# Mutations in a minibinder against a Segniliparus DUF3817 protein

The surface covered by the binder was a mostly helical face of a DUF3817 domain-containing protein from Segniliparus, lined with aromatic and aliphatic side chains and bordered by charged ones. The binder, 82 residues long, lay against it with two helices. Nothing here was measured: all structures and outcomes were computed.

Target sequence: MTEPPPSRRFTPAQILAALRRFQVMAWATGVWLLVLTAEVAYHYLVIPHFGGVRPSWAKYIGVAHGWFYFIYLITALDLSLKARFQPKRTLVTLIAGTVPFLSFIIERKRTREVRSSIAGAHAETAL

Starting binder: EEEEEEEEEDEKRIKAYKKIIKSIISTLKAMRKINKKLIKKLKKRKGKNKKEVDEEIDAIKFFDAGNKGAIIGLIKILKELN

Structure prediction before any mutation:
């Protein structure tokens, strides 16, 4: 089978590298979102009922999540461009980083889609 | 014809990505303007101790640095699409 010379196609290795970067950031962002959720619960549920002092550094937890999300956004766009995802799927992926647990689910889904695409292409070539 | 159809579909996809990226950049730039306004307000505020005000300003500055970094990364991606 003869393909025309690709001007914007990426190799499976390049796509897998982008996938790895996305996976790392999806988990970092998701874990930090859980930390943020715990801090919010401490601030609004524990302190009013049982007393305590909100640490001065606690306000930075939400800001740090913003930093992780922005990096996640970059890696998600990078993967989407290389893997040629439809813009609708890309939007879902970007939104997933703002919802607890959803980033983990979406990461697994995108990983499965990329690996299936590469595996299908490899099997076709082998025959 | 198949090559032309694929190229046309790819252009449509890239156009949609550019629109999404430009919208996010615009939002981040607006957030940076709000950050600057909040810092100015905090510097002029009376009735709060100086340490608490400085901590709030530092948190806003840290957030704003994230906004700047995101804009730079998105502009780089946008240039790669041209």
């Amino acid at each position: 089978m003869t393909e025309p010379p690709p001007s914007r196609r990426f190799t499976p290795a390049q796509i897998l590298a982008a996938l790895r970067r996305f996976q790392v950031m999806a988990w970092a962002t998701g874990v930090w979102l859980l930390v943020l959720t715990a801090e919010v619960a401490y601030h609004y549920l524990v302190i009013p009922h049982f007393g305590g002092v909100r640490p001065s550094w606690a306000k930075y937890i939400g800001v740090a999540h913003g930093w992780f999300y922005f990096i996640y956004l970059i890696t998600a766009l990078d993967l989407s461009l290389k893997a040629r995802f439809q813009p609708k799927r890309t939007l879902v992926t970007l939104i997933a980083g703002t919802v607890p647990f959803l980033s983990f689910i979406i990461e697994r889904k995108r990983t499965r889609e990329v690996r299936s695409s590469i595996a299908g292409a490899h099997a076709e070539t082998a025959l | 014809e198949e090559e032309e159809e694929e190229e046309e579909e790819d252009e449509k996809r890239i156009k949609a990505y550019k629109k999404i990226i430009k919208s996010i950049i615009s939002t981040l730039k607006a957030m940076r303007k709000i950050n600057k306004k909040l810092i100015k307000k905090l510097k002029k505020r009376k009735g709060k101790n100086k340490k608490e005000v400085d901590e709030e300003i530092d948190a806003i500055k840290f957030f704003d640095a994230g906004n700047k970094g995101a804009i730079i990364g998105l502009i780089k991606i946008l240039k790669e699409l041209n």

## Round 1: I77M

I77M improved the modelled interface and became part of the working design. In helix 2, binder Ile77 had packed only against target Ile74. Methionine also reached target Leu77, Asp78 and Leu81, probably because its chain is longer and more flexible. Binder Leu74 lost contact with target Ile74.

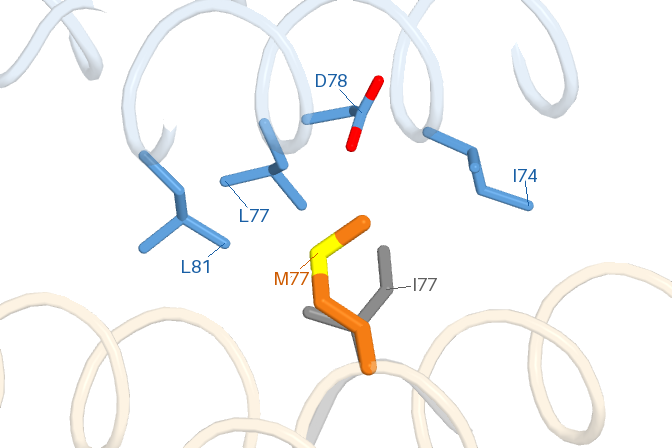
I77M with target Ile74, Leu77, Asp78 and Leu81; close-ups show the old side chain gray, the new one orange and target residues blue. In every panel, a dashed line is a polar contact in that particular model; the text goes by what most predictions agree on, which may be fewer bonds.

## Round 2: E6I, E56I, N67Y

With E6I, E56I and N67Y, computed binding fell sharply. Binder Glu6 had formed a salt bridge with target Arg9, Glu56 had grazed target Lys59, and Asn67 had rested on target Phe70. The variant could not be placed reliably, leaving open whether lost charge or added bulk mattered.

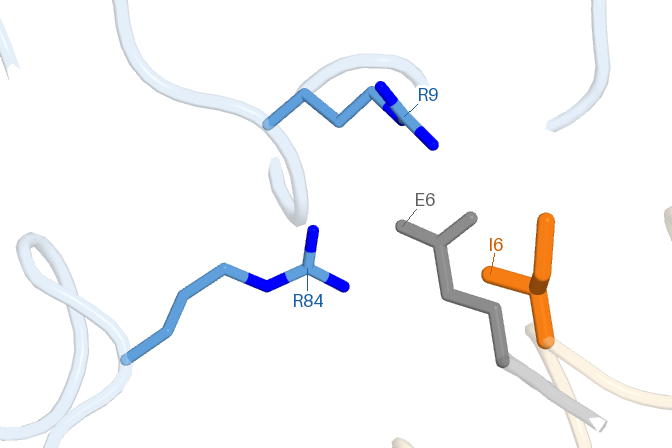
E6I, overlaid on the earlier design's pose, with target Arg9 and Arg84.

## Round 3: Y17L, E56Q, G66Q

Y17L, E56Q and G66Q gave a far poorer predicted binder, with no dependable placement. In helix 1, binder Tyr17 had hydrogen-bonded to the backbone of target Ser80 and Phe85, which leucine's side chain cannot do. Glutamine also neutralized binder position 56 and enlarged position 66, beside target Trp67 and Phe70. Any of these could have contributed.

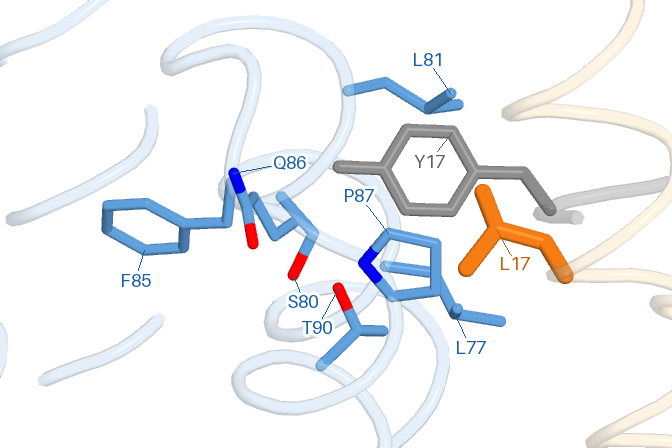
Y17L among target Ser80, Leu81, Phe85, Pro87 and Thr90.

## Round 4: R13M

R13M came out level in the prediction and was not kept. Methionine removed the binder's positive charge beside target Arg84 and still packed on that residue, but lost target Pro87. Binder Tyr17 traded its hydrogen bond to target Ser80 for one to Thr90. Relieving the charge repulsion brought no net benefit.

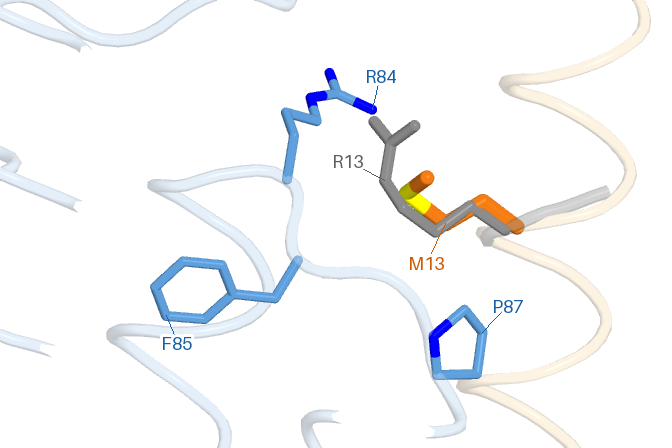
R13M with target Arg84, Phe85 and Pro87.

## Round 5: R13D, Y17N, I20M

The combination of R13D, Y17N and I20M was far inferior by the score. Aspartate offered a complementary charge to target Arg84, but asparagine removed the ring that had covered target Leu81, Pro87 and Thr90, and methionine replaced an isoleucine lying on target Leu91. Without a trustworthy model of the complex, the cause remained uncertain.

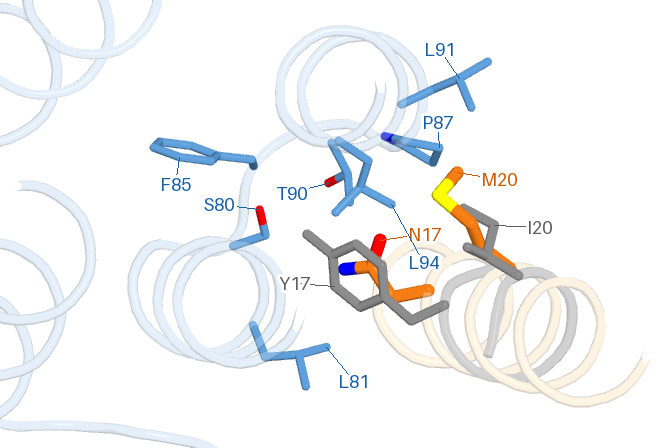
Y17N and I20M near target Leu81, Pro87, Thr90 and Leu91.

## Round 6: L28F

After L28F, computed binding was about unchanged, and the mutation was set aside. The larger ring in helix 1 kept leucine's contact with target Phe70 and added Leu73, while binder Leu74 regained target Ile74. The extra packing did not translate into a gain.

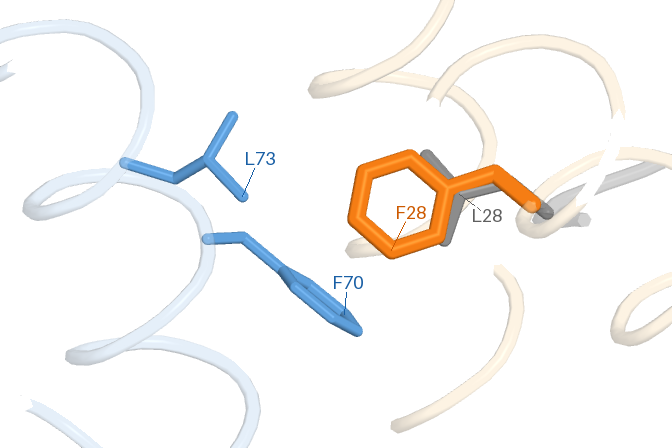
L28F with target Phe70 and Leu73.

## Round 7: Y17H

Y17H came out far ahead in the prediction and was carried forward. Histidine gave up tyrosine's bonds to the target backbone, kept the packing on target Leu81, Pro87 and Thr90, and hydrogen-bonded to Thr90. Binder Arg13 lost its packing on target Pro87, and binder Phe62 its packing on target Val63 and Trp67. A Thr90 bond had appeared without benefit in round 4, so the compact polar ring may simply have fitted this helix-loop junction better.

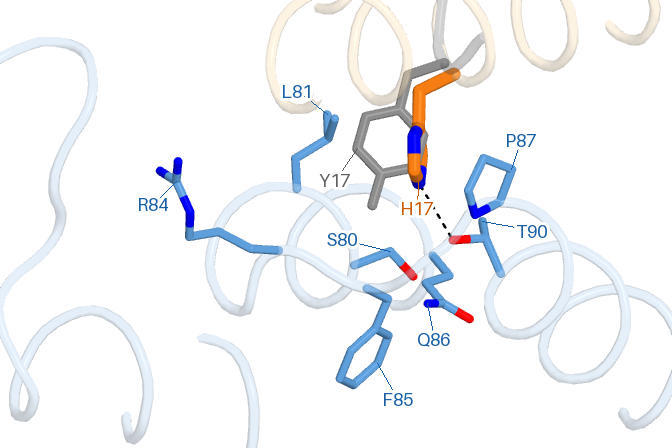
Y17H with target Ser80, Leu81, Phe85, Pro87 and Thr90.

## Round 8: R13Q, L42A, M77L

The modelled interface deteriorated greatly with R13Q, L42A and M77L. Binder Gln13 only brushed target Arg84, and binder Leu77 lost methionine's contact with target Asp78. Binder Glu80 came near that same aspartate, a potentially repulsive pairing. Binder position 42 made no lasting target contact in either form, although alanine might have weakened the binder's own packing.

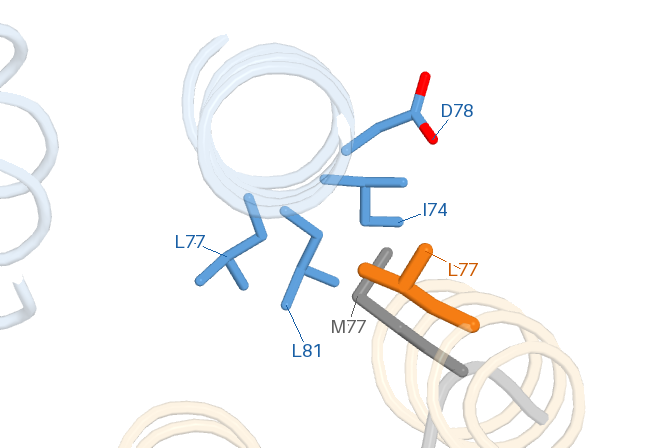
M77L with target Ile74, Leu77, Asp78 and Leu81.

## Round 9: F62V

F62V was an equivalent predicted binder and was not adopted. The side chain in helix 2 exchanged its contact with target Tyr60 for one with Val63. Its backbone hydrogen bond to target Trp67 persisted, which may explain why the ring was dispensable.

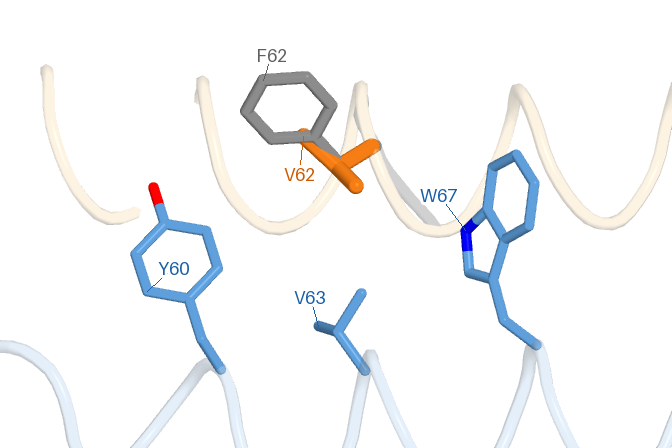
F62V with target Tyr60, Val63 and Trp67.

## Round 10: D10E, D58F, N67L

Computed binding went up with D10E, D58F and N67L, and all three entered the working design. Binder Phe58 packed on target Tyr60, which aspartate had hardly reached, and Leu67 gave target Phe70 a nonpolar partner. Binder Phe62 regained target Val63 and Trp67, and binder Ile14 met target Arg8.

The binder meanwhile lost Leu28's packing on target Phe70 and two salt bridges, from position 10 to target Arg84 and from Glu55 to target Lys59. Better hydrophobic coverage plausibly outweighed these losses, though no mutation was tested alone.

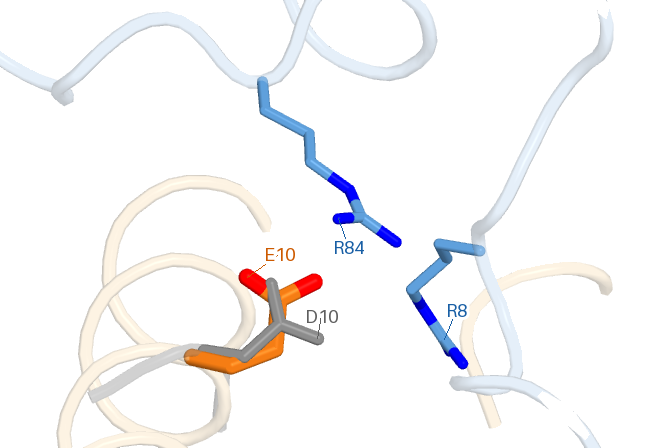
D10E with target Arg8 and Arg84.

## Round 11: L28F, K50P, F63Y

L28F, K50P and F63Y left the modelled interface about as good as before and were not retained. Binder Phe28 again covered target Phe70 and Leu73, while Tyr63 added target Gly66 to its contacts with Val63 and Phe70. Binder position 50 still had no steady target contact, and Ile14 lost target Arg8. As in round 6, broader aromatic contact brought no advantage.

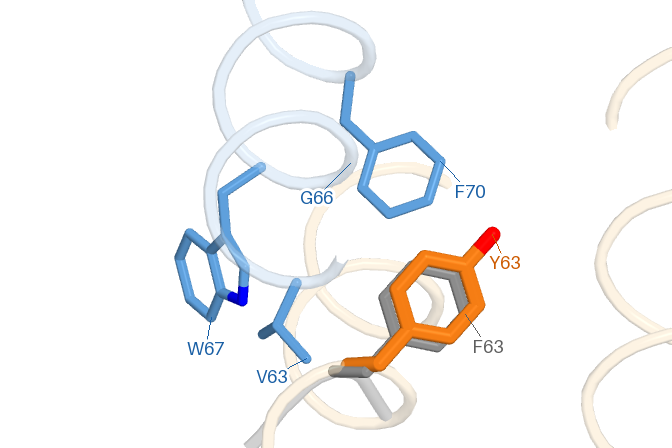
F63Y with target Val63, Gly66, Trp67 and Phe70.

## Round 12: M77I

The reversion M77I was comparable by the score, and methionine stayed. Isoleucine held only target Ile74, giving up Leu77, Asp78 and Leu81, and binder Ile14 left target Arg8. The contacts did not explain the tie; the benefit seen in round 1 may have depended on the surrounding sequence.

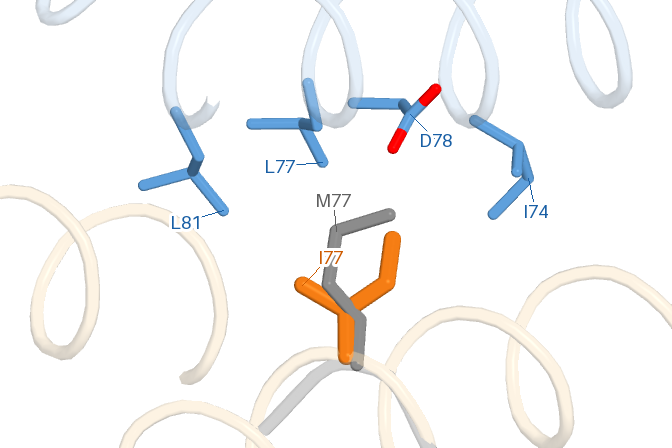
M77I with target Ile74, Leu77, Asp78 and Leu81.

## Round 13: I14D, M77L, L81D

Together, I14D, M77L and L81D fell far behind in the prediction. Binder Asp14 gained a salt bridge with target Arg8, but binder Leu77 lost target Ile74, and Arg13 left target Arg84. Binder position 81 lost its backbone hydrogen bond to target Arg8 and now pressed a carboxylate against target Leu81. Placing charge on this nonpolar spot may have been costly, though that effect was not isolated.

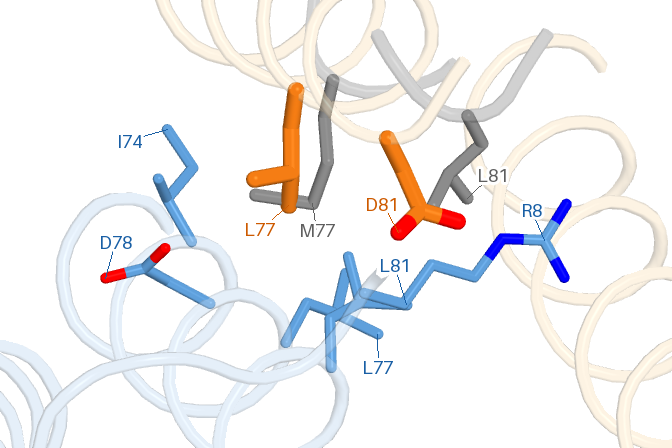
M77L and L81D with target Arg8, Ile74, Leu77, Asp78 and Leu81.

## Round 14: E3K, L67V, L81Q

With E3K, L67V and L81Q, computed binding held steady, and none was kept. Binder Lys3 removed a like-charge pairing with target Glu3, and Val67 still packed on target Phe70. Binder Gln81 stayed on target Leu81 but lost the backbone bond to Arg8. That bond therefore seemed dispensable, and a neutral polar residue was tolerated here in this combination.

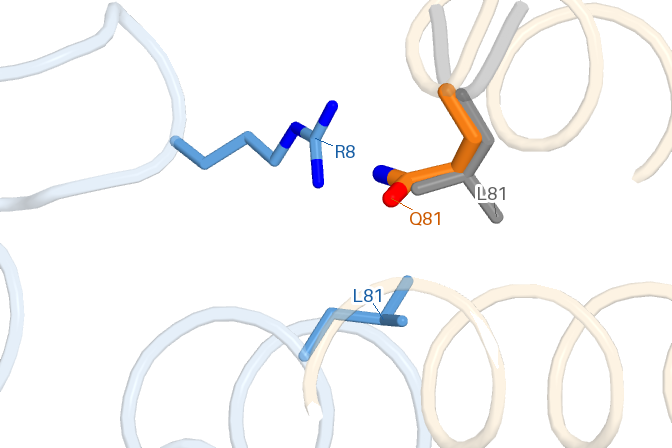
Binder mutation L81Q with target Arg8 and Leu81.

## Round 15: I14R, A59L, M77W

I14R, A59L and M77W made a much poorer predicted binder that could not be positioned with confidence. Arginine put a positive charge where isoleucine had touched target Arg8. Leucine enlarged an alanine lying against target Lys59 and Tyr60, and tryptophan replaced the flexible methionine beside target Ile74 and Leu77. Repulsion and crowding were both possible causes.

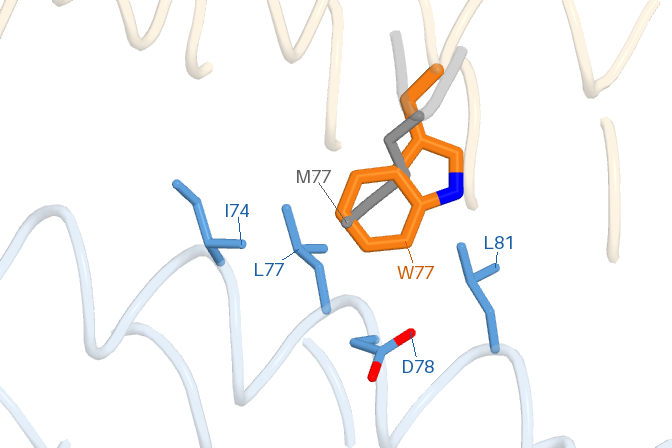
M77W with target Ile74, Leu77, Asp78 and Leu81.

## Round 16: E56D

E56D neither gained nor lost ground in the prediction, so glutamate remained. The shorter acid in helix 2 preserved the salt bridge with target Lys59, suggesting that either length suited this pairing.

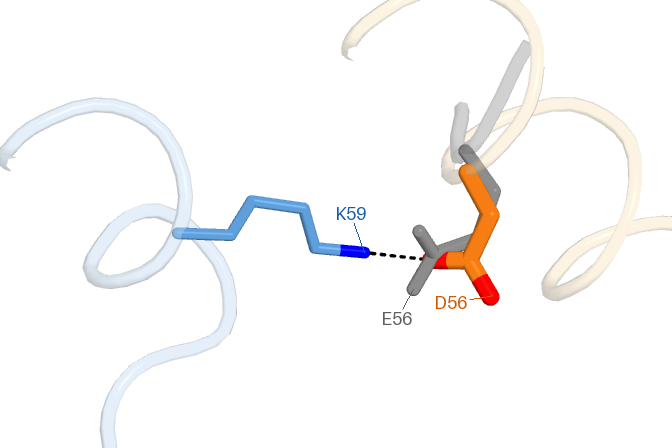
E56D with target Lys59.

## The final design and what the target favors

The best design was that of round 10, carrying D10E, Y17H, D58F, N67L and I77M. It was far superior to the start by the score, and its interface was predicted with confidence.

Final binder: EEEEEEEEEEEKRIKAHKKIIKSIISTLKAMRKINKKLIKKLKKRKGKNKKEVDEEIFAIKFFDAGLKGAIIGLIKMLKELN

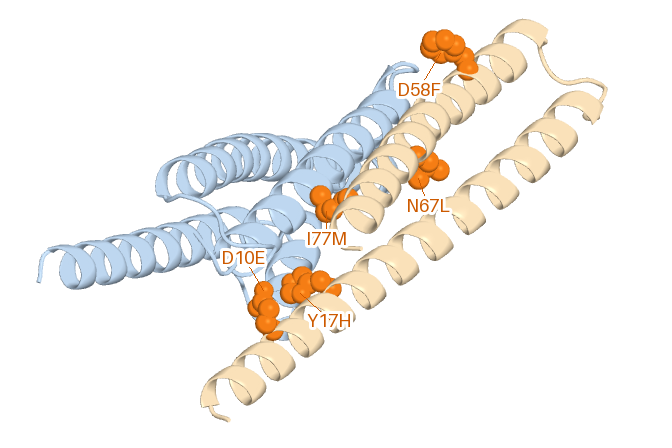
The final complex, with the target pale blue, the binder pale orange and side chains that differ from the start as orange spheres.

In helix 1, the predictions most clearly favored histidine at binder position 17, packed among target Leu81, Pro87 and Thr90 and hydrogen-bonded to Thr90. Nonpolar binder residues 16, 20, 21 and 24 covered target Pro87, Leu91, Leu77 and Leu73.

Along helix 2, they favored hydrophobic coverage: Phe58 on target Tyr60, Phe63 and an aliphatic residue 67 on target Phe70, and Met77 across target Ile74 to Leu81, although isoleucine eventually served as well. Either acid at binder position 56 paired with target Lys59. Larger side chains at binder positions 28 and 63 added nothing.

The predictions disfavored variants with leucine or asparagine at binder position 17, leucine or tryptophan at 77, a charge at 14, leucine at 59, or aspartate at 81. Each appeared only alongside other mutations, so these were tentative warnings.